Target, a Xanthomonas immunity protein of the YezG family: MKSDNEIYNEIASILVDAAPADAEKLKINAEMKHGDDHCKSVYYYENKDGHEDWFIPNGKDINEKIMDLLIDLRRYFRLNNLFKDGSPWVAISMVIDINKSKVYSDFFYE

Starting binder, a 65-residue minibinder: RREVYVGEVFKVEDEDGNTVRVDIQYIVELDEDEDGNRVPRIRPPEIDSDDPEAAREVLEELLRR

Structure prediction before any mutation:
């Protein structure tokens, strides 16, 4: 089983490759219900001038690849008892700072 | 008005218990109408699935939302 850091790094790598070339920060908002059968993803980037916009991820099956990694991340949380009050999160917001090679994440519960 | 790309992936079971993936991509406006209701304006969605009947069922349910 992958660690949470490996999963974050894989998501970040996919998003960097799928993003506009001038992006310096990336953001993904992904909503899942409590099951592993639905994922709704929205993607944003910020360039060096601070301009922020959405983007269409470039590449094959990006939405599915992200969903599968988020399913793995929730499994990691489940196996390590990381959920708030035992209930899985239903959404995640990730920010990738490309220049600093840093990933930040927030989780949202019902 | 603002627009945003949305990618939705559904995993549904067919009659035989096999998992079928339906990937639906569309652009929607994230504005509200004058009454505060979310009013999506969806350009024709792109649908990818190896089971057209499952994809149609998922699309119909999505459009009801």
């Amino acid at each position: 089983m992958k660690s949470d850091n490996e999963i974050y790094n894989e998501i970040a790598s996919i998003l960097v490759d799928a993003a506009p070339a001038d992006a310096e920060k990336l953001k993904i908002n992904a909503e899942m219900k409590h099951g592993d059968d639905h994922c709704k993803s929205v993607y944003y980037y910020e360039n060096k001038d601070g301009h922020e916009d959405w983007f269409i991820p470039n590449g094959k099956d990006i939405n599915e690849k992200i969903m599968d990694l988020l399913i793995d991340l929730r499994r990691y949380f489940r196996l390590n008892n990381l959920f708030k009050d035992g209930s899985p999160w239903v959404a995640i917001s990730m920010v990738i700072d490309i220049n600093k090679s840093k990933v930040y994440s927030d989780f949202f519960y019902e | 008005r603002r627009e945003v790309y949305v990618g939705e992936v559904f995993k549904v079971e067919d009659e035989d218990g096999n998992t079928v993936r339906v990937d639906i991509q569309y652009i929607v406006e994230l504005d509200e109408d004058e009454d505060g209701n979310r009013v999506p304006r969806i350009r024709p969605p792109e649908i990818d699935s190896d089971d057209p009947e499952a994809a149609r069922e998922v699309l119909e349910e999505l459009l009801r939302r």

The site combines a target strand (His38 to Tyr44), nearby Asp37 and Trp54, and a helical face bearing Asn63, Glu64, Met67 and Asp68, with Asp61 just before it. The binder's first strand pairs with the target strand, and its second reaches the helix. All structures and outcomes here are computed predictions, with no laboratory measurement behind them.

## Mutant 1: E8F

The predicted effect of E8F is reduced target engagement relative to the starting design. Binder Glu8 hydrogen-bonds to target His38 and rests against Lys40. Phenylalanine touches both, and Cys39 too, but gives up the hydrogen bond and the negative charge beside the lysine, which probably explains the loss. Glu8 stays.

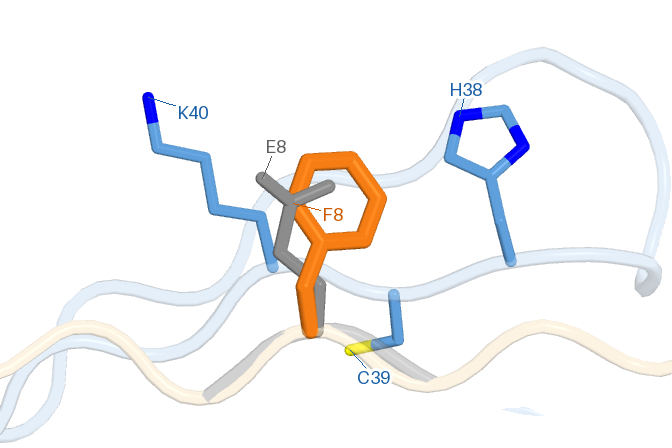
E8F beside target His38, Cys39 and Lys40, with the old side chain gray, the new one orange and target residues blue. Dashes in these pictures mark polar contacts in a single prediction; the description keeps to bonds found in a majority of the models.

## Mutant 2: E8S+Y26N+I27L

In the presence of E8S+Y26N+I27L, predicted binding is greatly diminished, and the set is dropped. Serine replaces the glutamate that bonds to target His38, while binder Tyr26 and Ile27, on the second strand, only graze target Lys40 and Trp54. The mutant cannot be placed reliably on the target, so its contacts and each substitution's share are unknown.

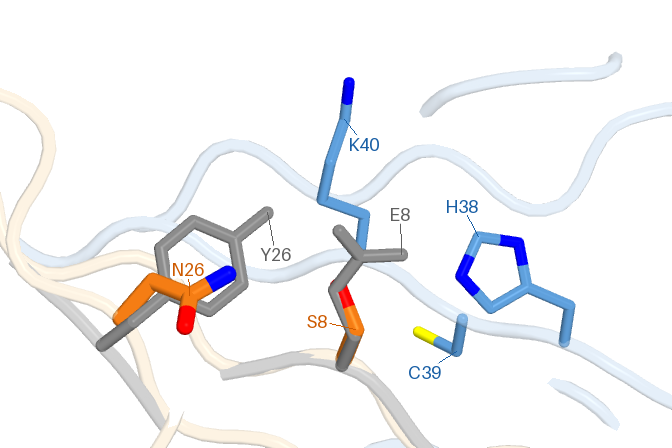
E8S and Y26N near target His38, Cys39 and Lys40.

## Mutant 3: V9F+K11R

V9F+K11R is expected to raise affinity for the target. Binder Phe9 keeps valine's backbone bond to target Cys39 and its packing on Asn63 and Met67, and adds Glu64. Binder Arg11 bridges to both Glu64 and Asp68, where lysine reaches only Asp68; arginine's broad charged tip plausibly suits this acidic helix. Neither substitution is tested alone, and both carry forward into the best design so far.

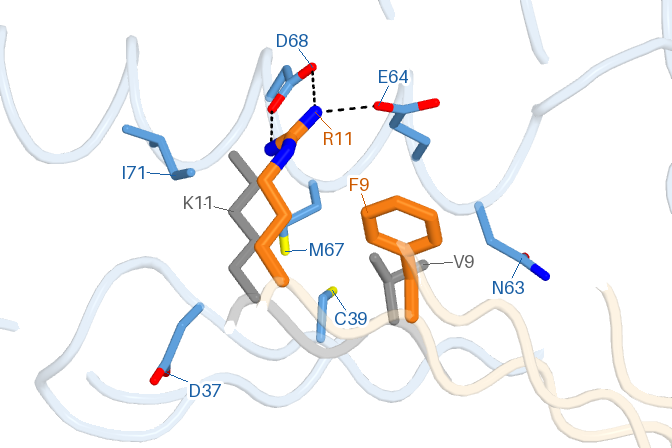
V9F and K11R with target Asp37, Cys39, Asn63, Glu64, Met67 and Asp68.

## Mutant 4: F10W+D23E

F10W+D23E against the best design so far is a tie in predicted binding. Binder Trp10 lies on target His38 as phenylalanine does, and Glu23 keeps aspartate's hydrogen bond to target Asn63. The larger side chains seem to do the same jobs, and neither is kept.

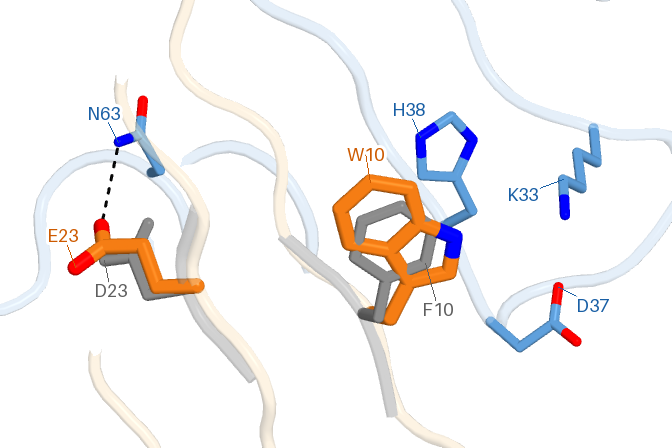
F10W and D23E with target Lys33, Asp37, His38 and Asn63.

## Mutant 5: T19E

With T19E, modelled target engagement is comparable to that of the best design so far. Binder position 19, on the second strand, makes no lasting target contact as threonine or glutamate, so the added charge has no evident partner. Thr19 stays.

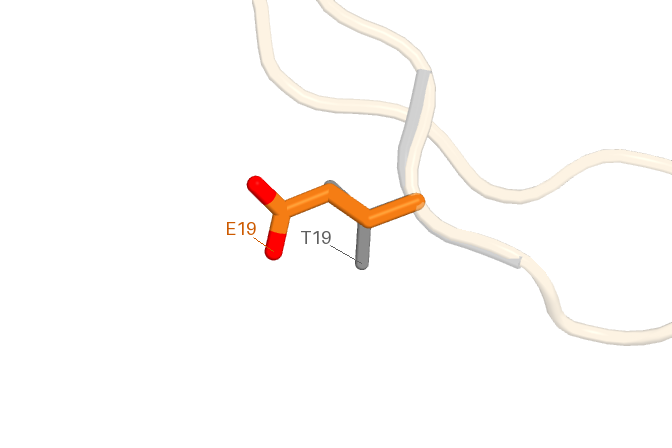
T19E, with no target residue close enough to draw.

## Mutant 6: R38V

In the presence of R38V, predicted binding is enhanced. Neither arginine nor valine at this position on the binder's third strand touches the target consistently, so contacts do not explain the gain. Valine favors strands and might steady the fold, but that is conjecture. R38V joins the best design so far.

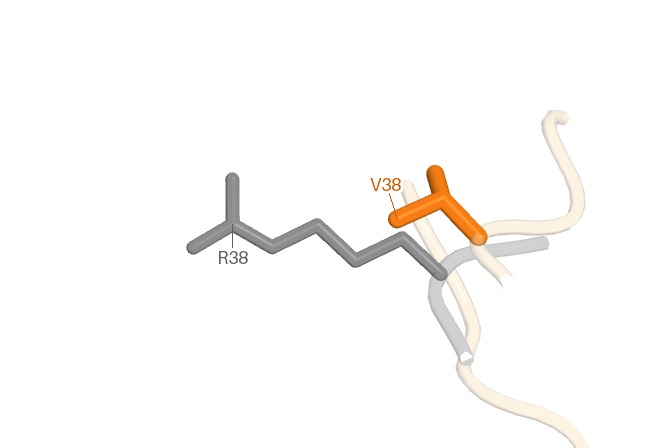
R38V, with no target residue in drawing range.

## Mutant 7: V4R+F9V

V4R+F9V is expected to leave affinity intact. Binder Val4 packs on target Tyr44 and Trp54. Arginine keeps Trp54, adds Val42 and hydrogen-bonds to Tyr44, but brings positive charge near Lys40, so gains and costs may cancel. Binder Val9 touches the same target residues as Phe9, suggesting the ring is dispensable. The pair is not adopted.

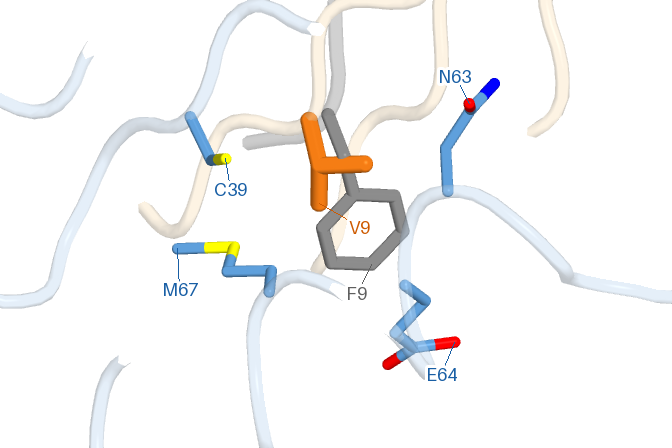
F9V with target Cys39, Asn63, Glu64 and Met67.

## Mutant 8: F9V+D23V+V39T

Against the best design so far, F9V+D23V+V39T has the advantage in predicted binding. Binder Val9 again preserves the contacts of Phe9, and position 39, on the third strand, stays clear of the target. Binder Asp23 hydrogen-bonds to target Asn63 but sits near the like-charged Asp61; valine gives up both and packs on Glu64.

Relief of that repulsion is a plausible cause, though no substitution is isolated. The gain comes even as binder Arg11 loses its salt bridge to Glu64 and Arg21 loses one to Asp61. All three substitutions carry forward.

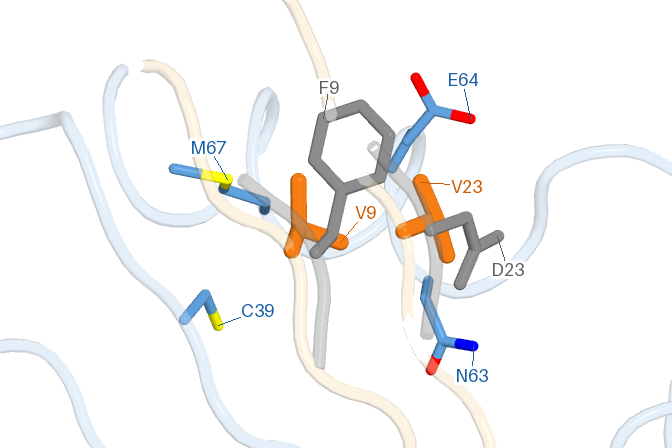
F9V and D23V with target Cys39, Asn63, Glu64 and Met67.

## Mutant 9: R21K

The predicted effect of R21K is sharply reduced target engagement. Binder Arg21, on the second strand, both packs on target Glu64 and forms a salt bridge with it. Lysine retains the packing and the charge but loses the bridge, suggesting that arginine's reach and hydrogen-bonding geometry matter. Arg21 stays.

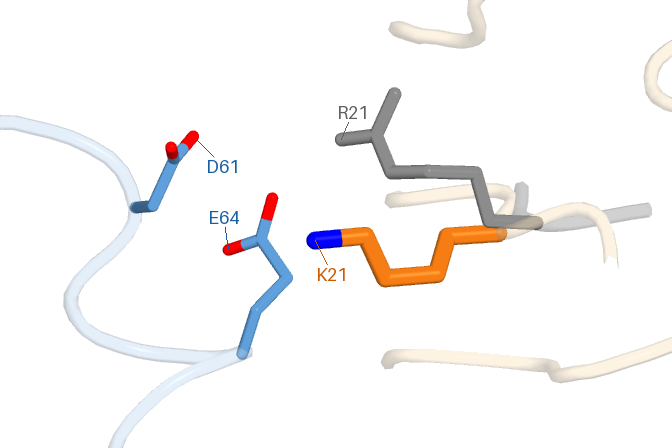
R21K beside target Asp61 and Glu64.

## Mutant 10: P45A+D48R

In the presence of P45A+D48R, predicted binding is much weaker. Binder loop position 45 has no regular target contact either way. Binder Asp48, on the fourth strand, lies near target Asp61 and Glu64, and arginine turns that repulsion into salt bridges. However, binder Arg21 loses its own bridge to Glu64, which may cost more. The pair is discarded.

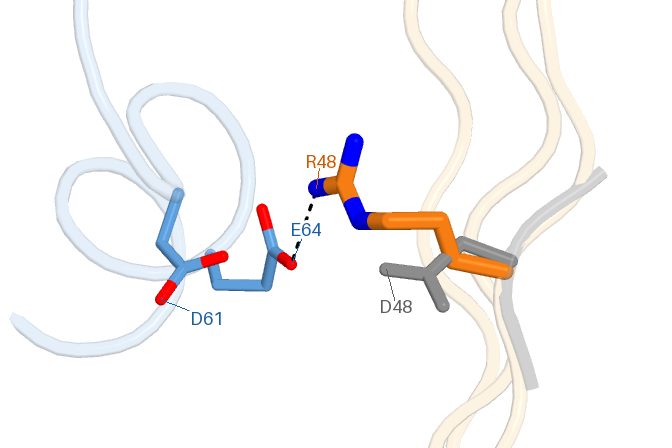
D48R facing target Asp61 and Glu64.

## Mutant 11: E46I+D48R

E46I+D48R is expected to lower affinity greatly and is not kept. Binder position 46 stays off the target as glutamate or isoleucine. Arg48 again pairs with target Asp61 and Glu64, and binder Arg21 again loses its bridge, pointing toward the shared substitution.

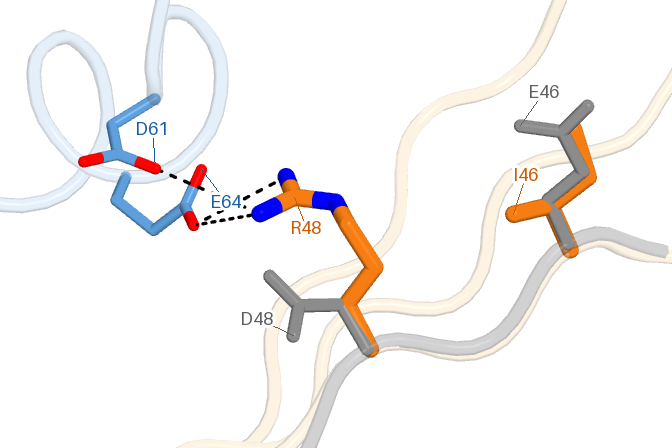
D48R and E46I, with target Asp61 and Glu64.

## Mutant 12: V4R+Q25E+D48R

V4R+Q25E+D48R falls far behind the best design so far in predicted binding. Binder Arg4 hydrogen-bonds to target Tyr44, and position 25 only brushes Asn63 before and after. Arg48 makes the same salt bridges, while binder Arg21 loses its bridge to Glu64 and Arg11 its bridge to Asp68. These losses may outweigh the additions, and the set is dropped.

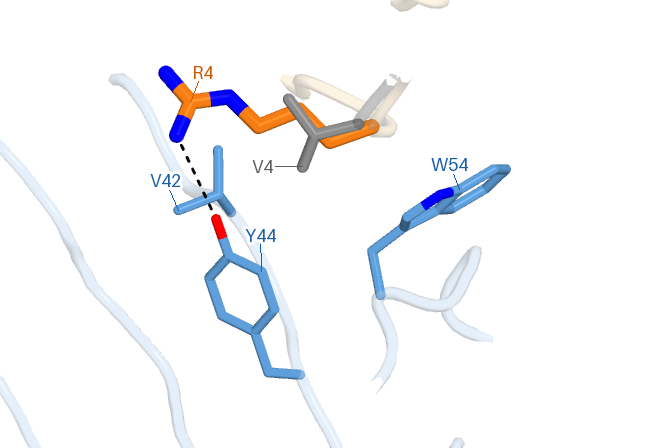
V4R with target Val42, Tyr44 and Trp54.

## Mutant 13: D48R

With D48R alone, modelled target engagement is strongly reduced, so this substitution could account for the preceding three results. Binder Arg48 gains bridges to target Asp61 and Glu64 while Arg21 loses its own. The two arginines probably compete for Glu64: a new charge pair can displace a more useful one. Asp48 stays.

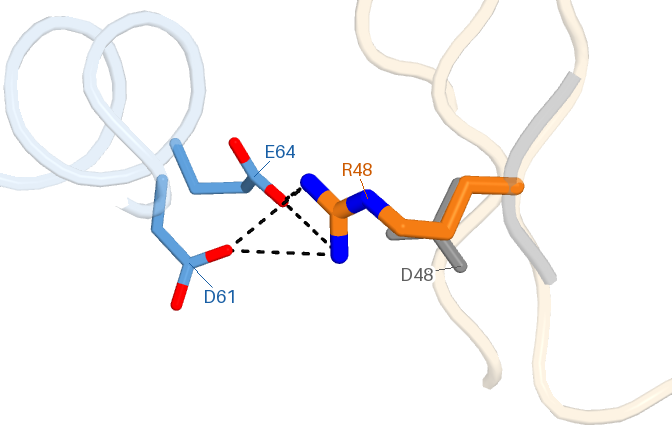
D48R next to target Asp61 and Glu64.

## Mutant 14: Y26F

In the presence of Y26F, predicted binding drops steeply. Binder Tyr26 makes only glancing contact with target Lys40, and phenylalanine, lacking the hydroxyl, has no steady contact. So small a change does not explain so large an effect; the hydroxyl might help organize the binder itself. Tyr26 stays.

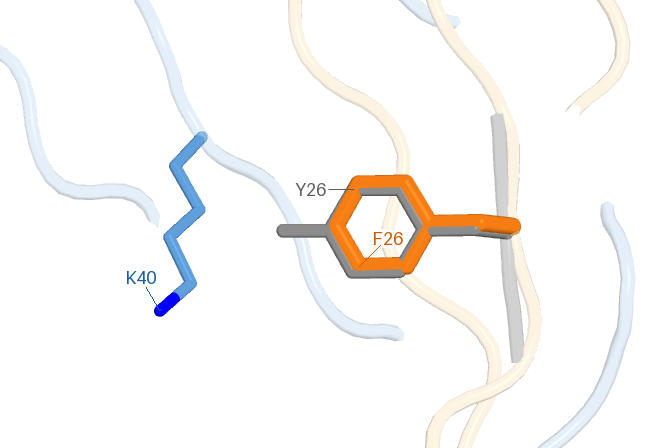
Y26F near target Lys40.

## Mutant 15: G7N

G7N is expected to lower affinity. Binder Gly7 pairs with target Ser41 through the backbone. Asparagine keeps that pairing, packs on Tyr43 and Asn63, and adds hydrogen bonds to Ser41 and Asn63. Yet binder Tyr5 loses its packing on Tyr43, and Val4 on Trp54. The new side chain seems to crowd its neighbors out of place, and glycine is retained.

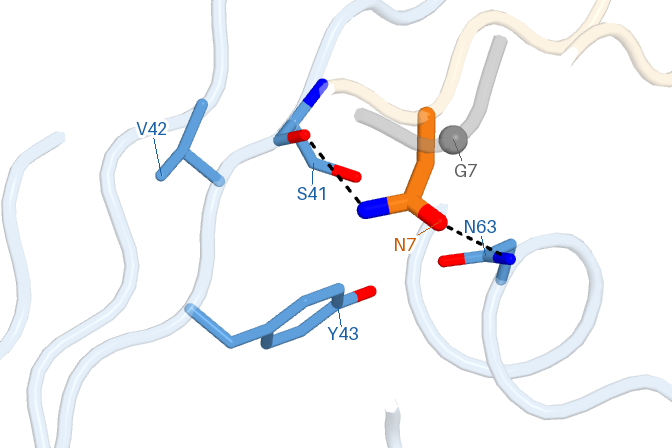
G7N among target Ser41, Val42, Tyr43 and Asn63.

## Mutant 16: V4R+V28E

V4R+V28E ties with the best design so far in predicted binding. Binder Arg4 once more gains Val42 packing and a Tyr44 hydrogen bond on the target while approaching the like-charged Lys40. Binder position 28 makes no stable contact either way. Arginine appears tolerated at position 4 without clear benefit, and neither substitution is kept.

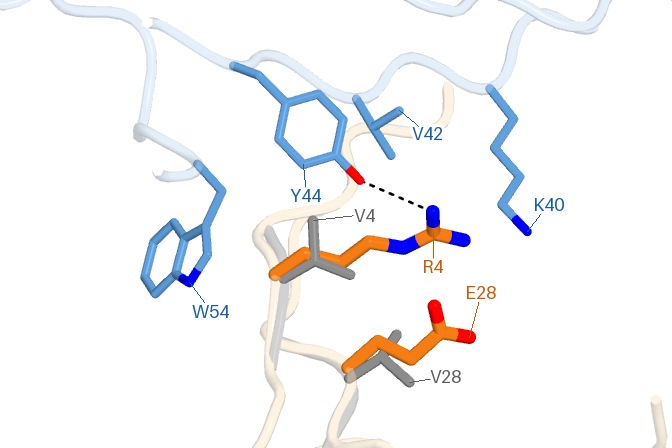
V4R and V28E, with target Lys40, Val42, Tyr44 and Trp54.

## Mutant 17: V6L+E8I+R21I

The predicted effect of V6L+E8I+R21I is a large fall in target engagement. Binder Val6 normally packs on target Lys40, Glu8 bonds to His38, and Arg21 bridges to Glu64. Isoleucine can supply neither polar interaction, a likely contributor, but the model finds no dependable placement from which to read new contacts. The set is discarded.

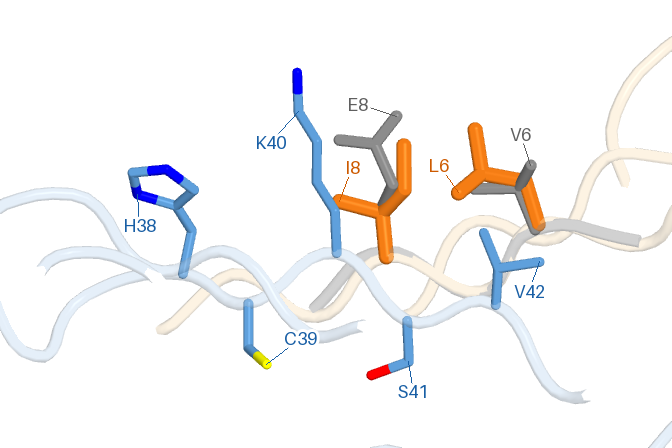
E8I and V6L along target residues His38 to Val42.

## Mutant 18: Y5L

In the presence of Y5L, predicted binding is greatly diminished. Binder Tyr5 packs among target Tyr43, Trp54, Ile56 and Pro57 and hydrogen-bonds to Asn63. Leucine keeps Tyr43 and Trp54 and gains a backbone bond to Tyr43, but misses the rest. This pocket apparently calls for a long ring with a polar tip, so Tyr5 stays.

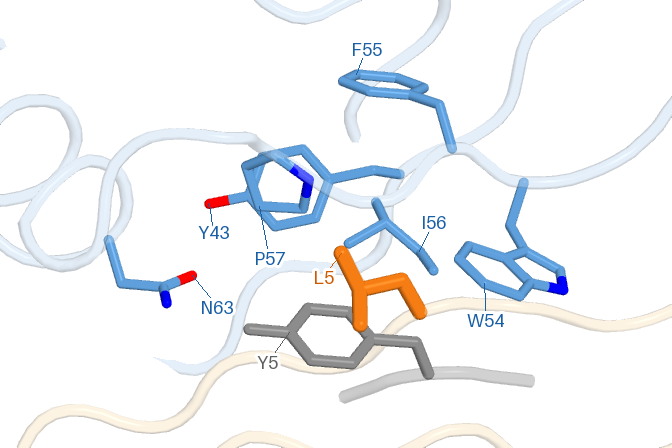
Y5L with target Tyr43, Trp54, Ile56, Pro57 and Asn63.

## Mutant 19: V4R+R21Q+E46I

V4R+R21Q+E46I is expected to lower affinity substantially and is not adopted. Binder Arg4 makes its usual hydrogen bond to target Tyr44, and position 46 remains out of contact. Neutral Gln21 scarcely reaches target Glu64 and cannot form a salt bridge. Given R21K, that loss is the likeliest cause, though it is not isolated here.

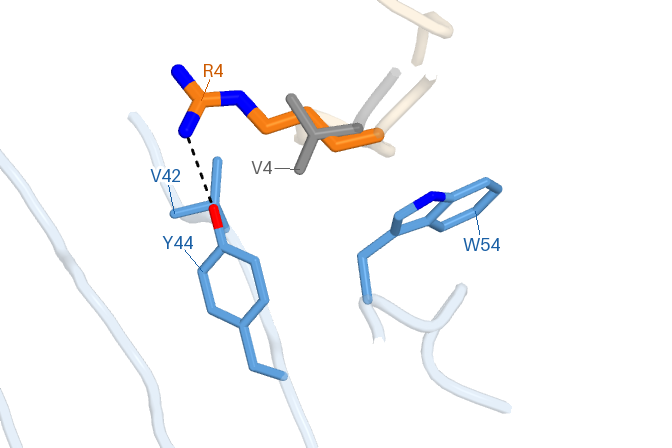
V4R against target Val42, Tyr44 and Trp54.

## What the target wants

The best design overall is mutant 8, which differs from the start by K11R+D23V+R38V+V39T. Its modelled interface is confident, and its predicted binding is far better than the starting design's.

Final binder: RREVYVGEVFRVEDEDGNTVRVVIQYIVELDEDEDGNVTPRIRPPEIDSDDPEAAREVLEELLRR

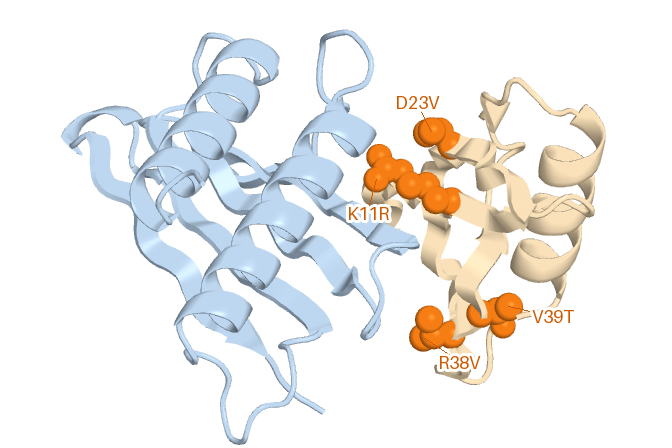
The whole final complex, with the target pale blue, the binder pale orange and the side chains that differ from the start as orange spheres.

The predictions favor a first strand whose positions 7, 9 and 11 pair by backbone with target Ser41, Cys39 and Asp37. Along it, they favor tyrosine at 5 for the pocket around target Tyr43 and Trp54, glycine at 7 to leave room, and glutamate at 8 beside His38 and Lys40. Binder positions 4, 9 and 10 seem more tolerant, with valine sufficient at 4 and 9 and either phenylalanine or tryptophan at 10.

Toward the acidic helix, the favored arrangement has binder Arg21 on target Glu64, Arg11 on Asp68 and an uncharged valine at 23, although the choices at 11 and 23 are only tested alongside other substitutions. Binder Tyr26 and Val38 are also favored, for reasons the contacts leave open. The predictions argue against replacing Arg21 even with lysine, adding a rival arginine at 48, shrinking Tyr5, or gaining extra contacts at 7 and 8 at the expense of existing ones.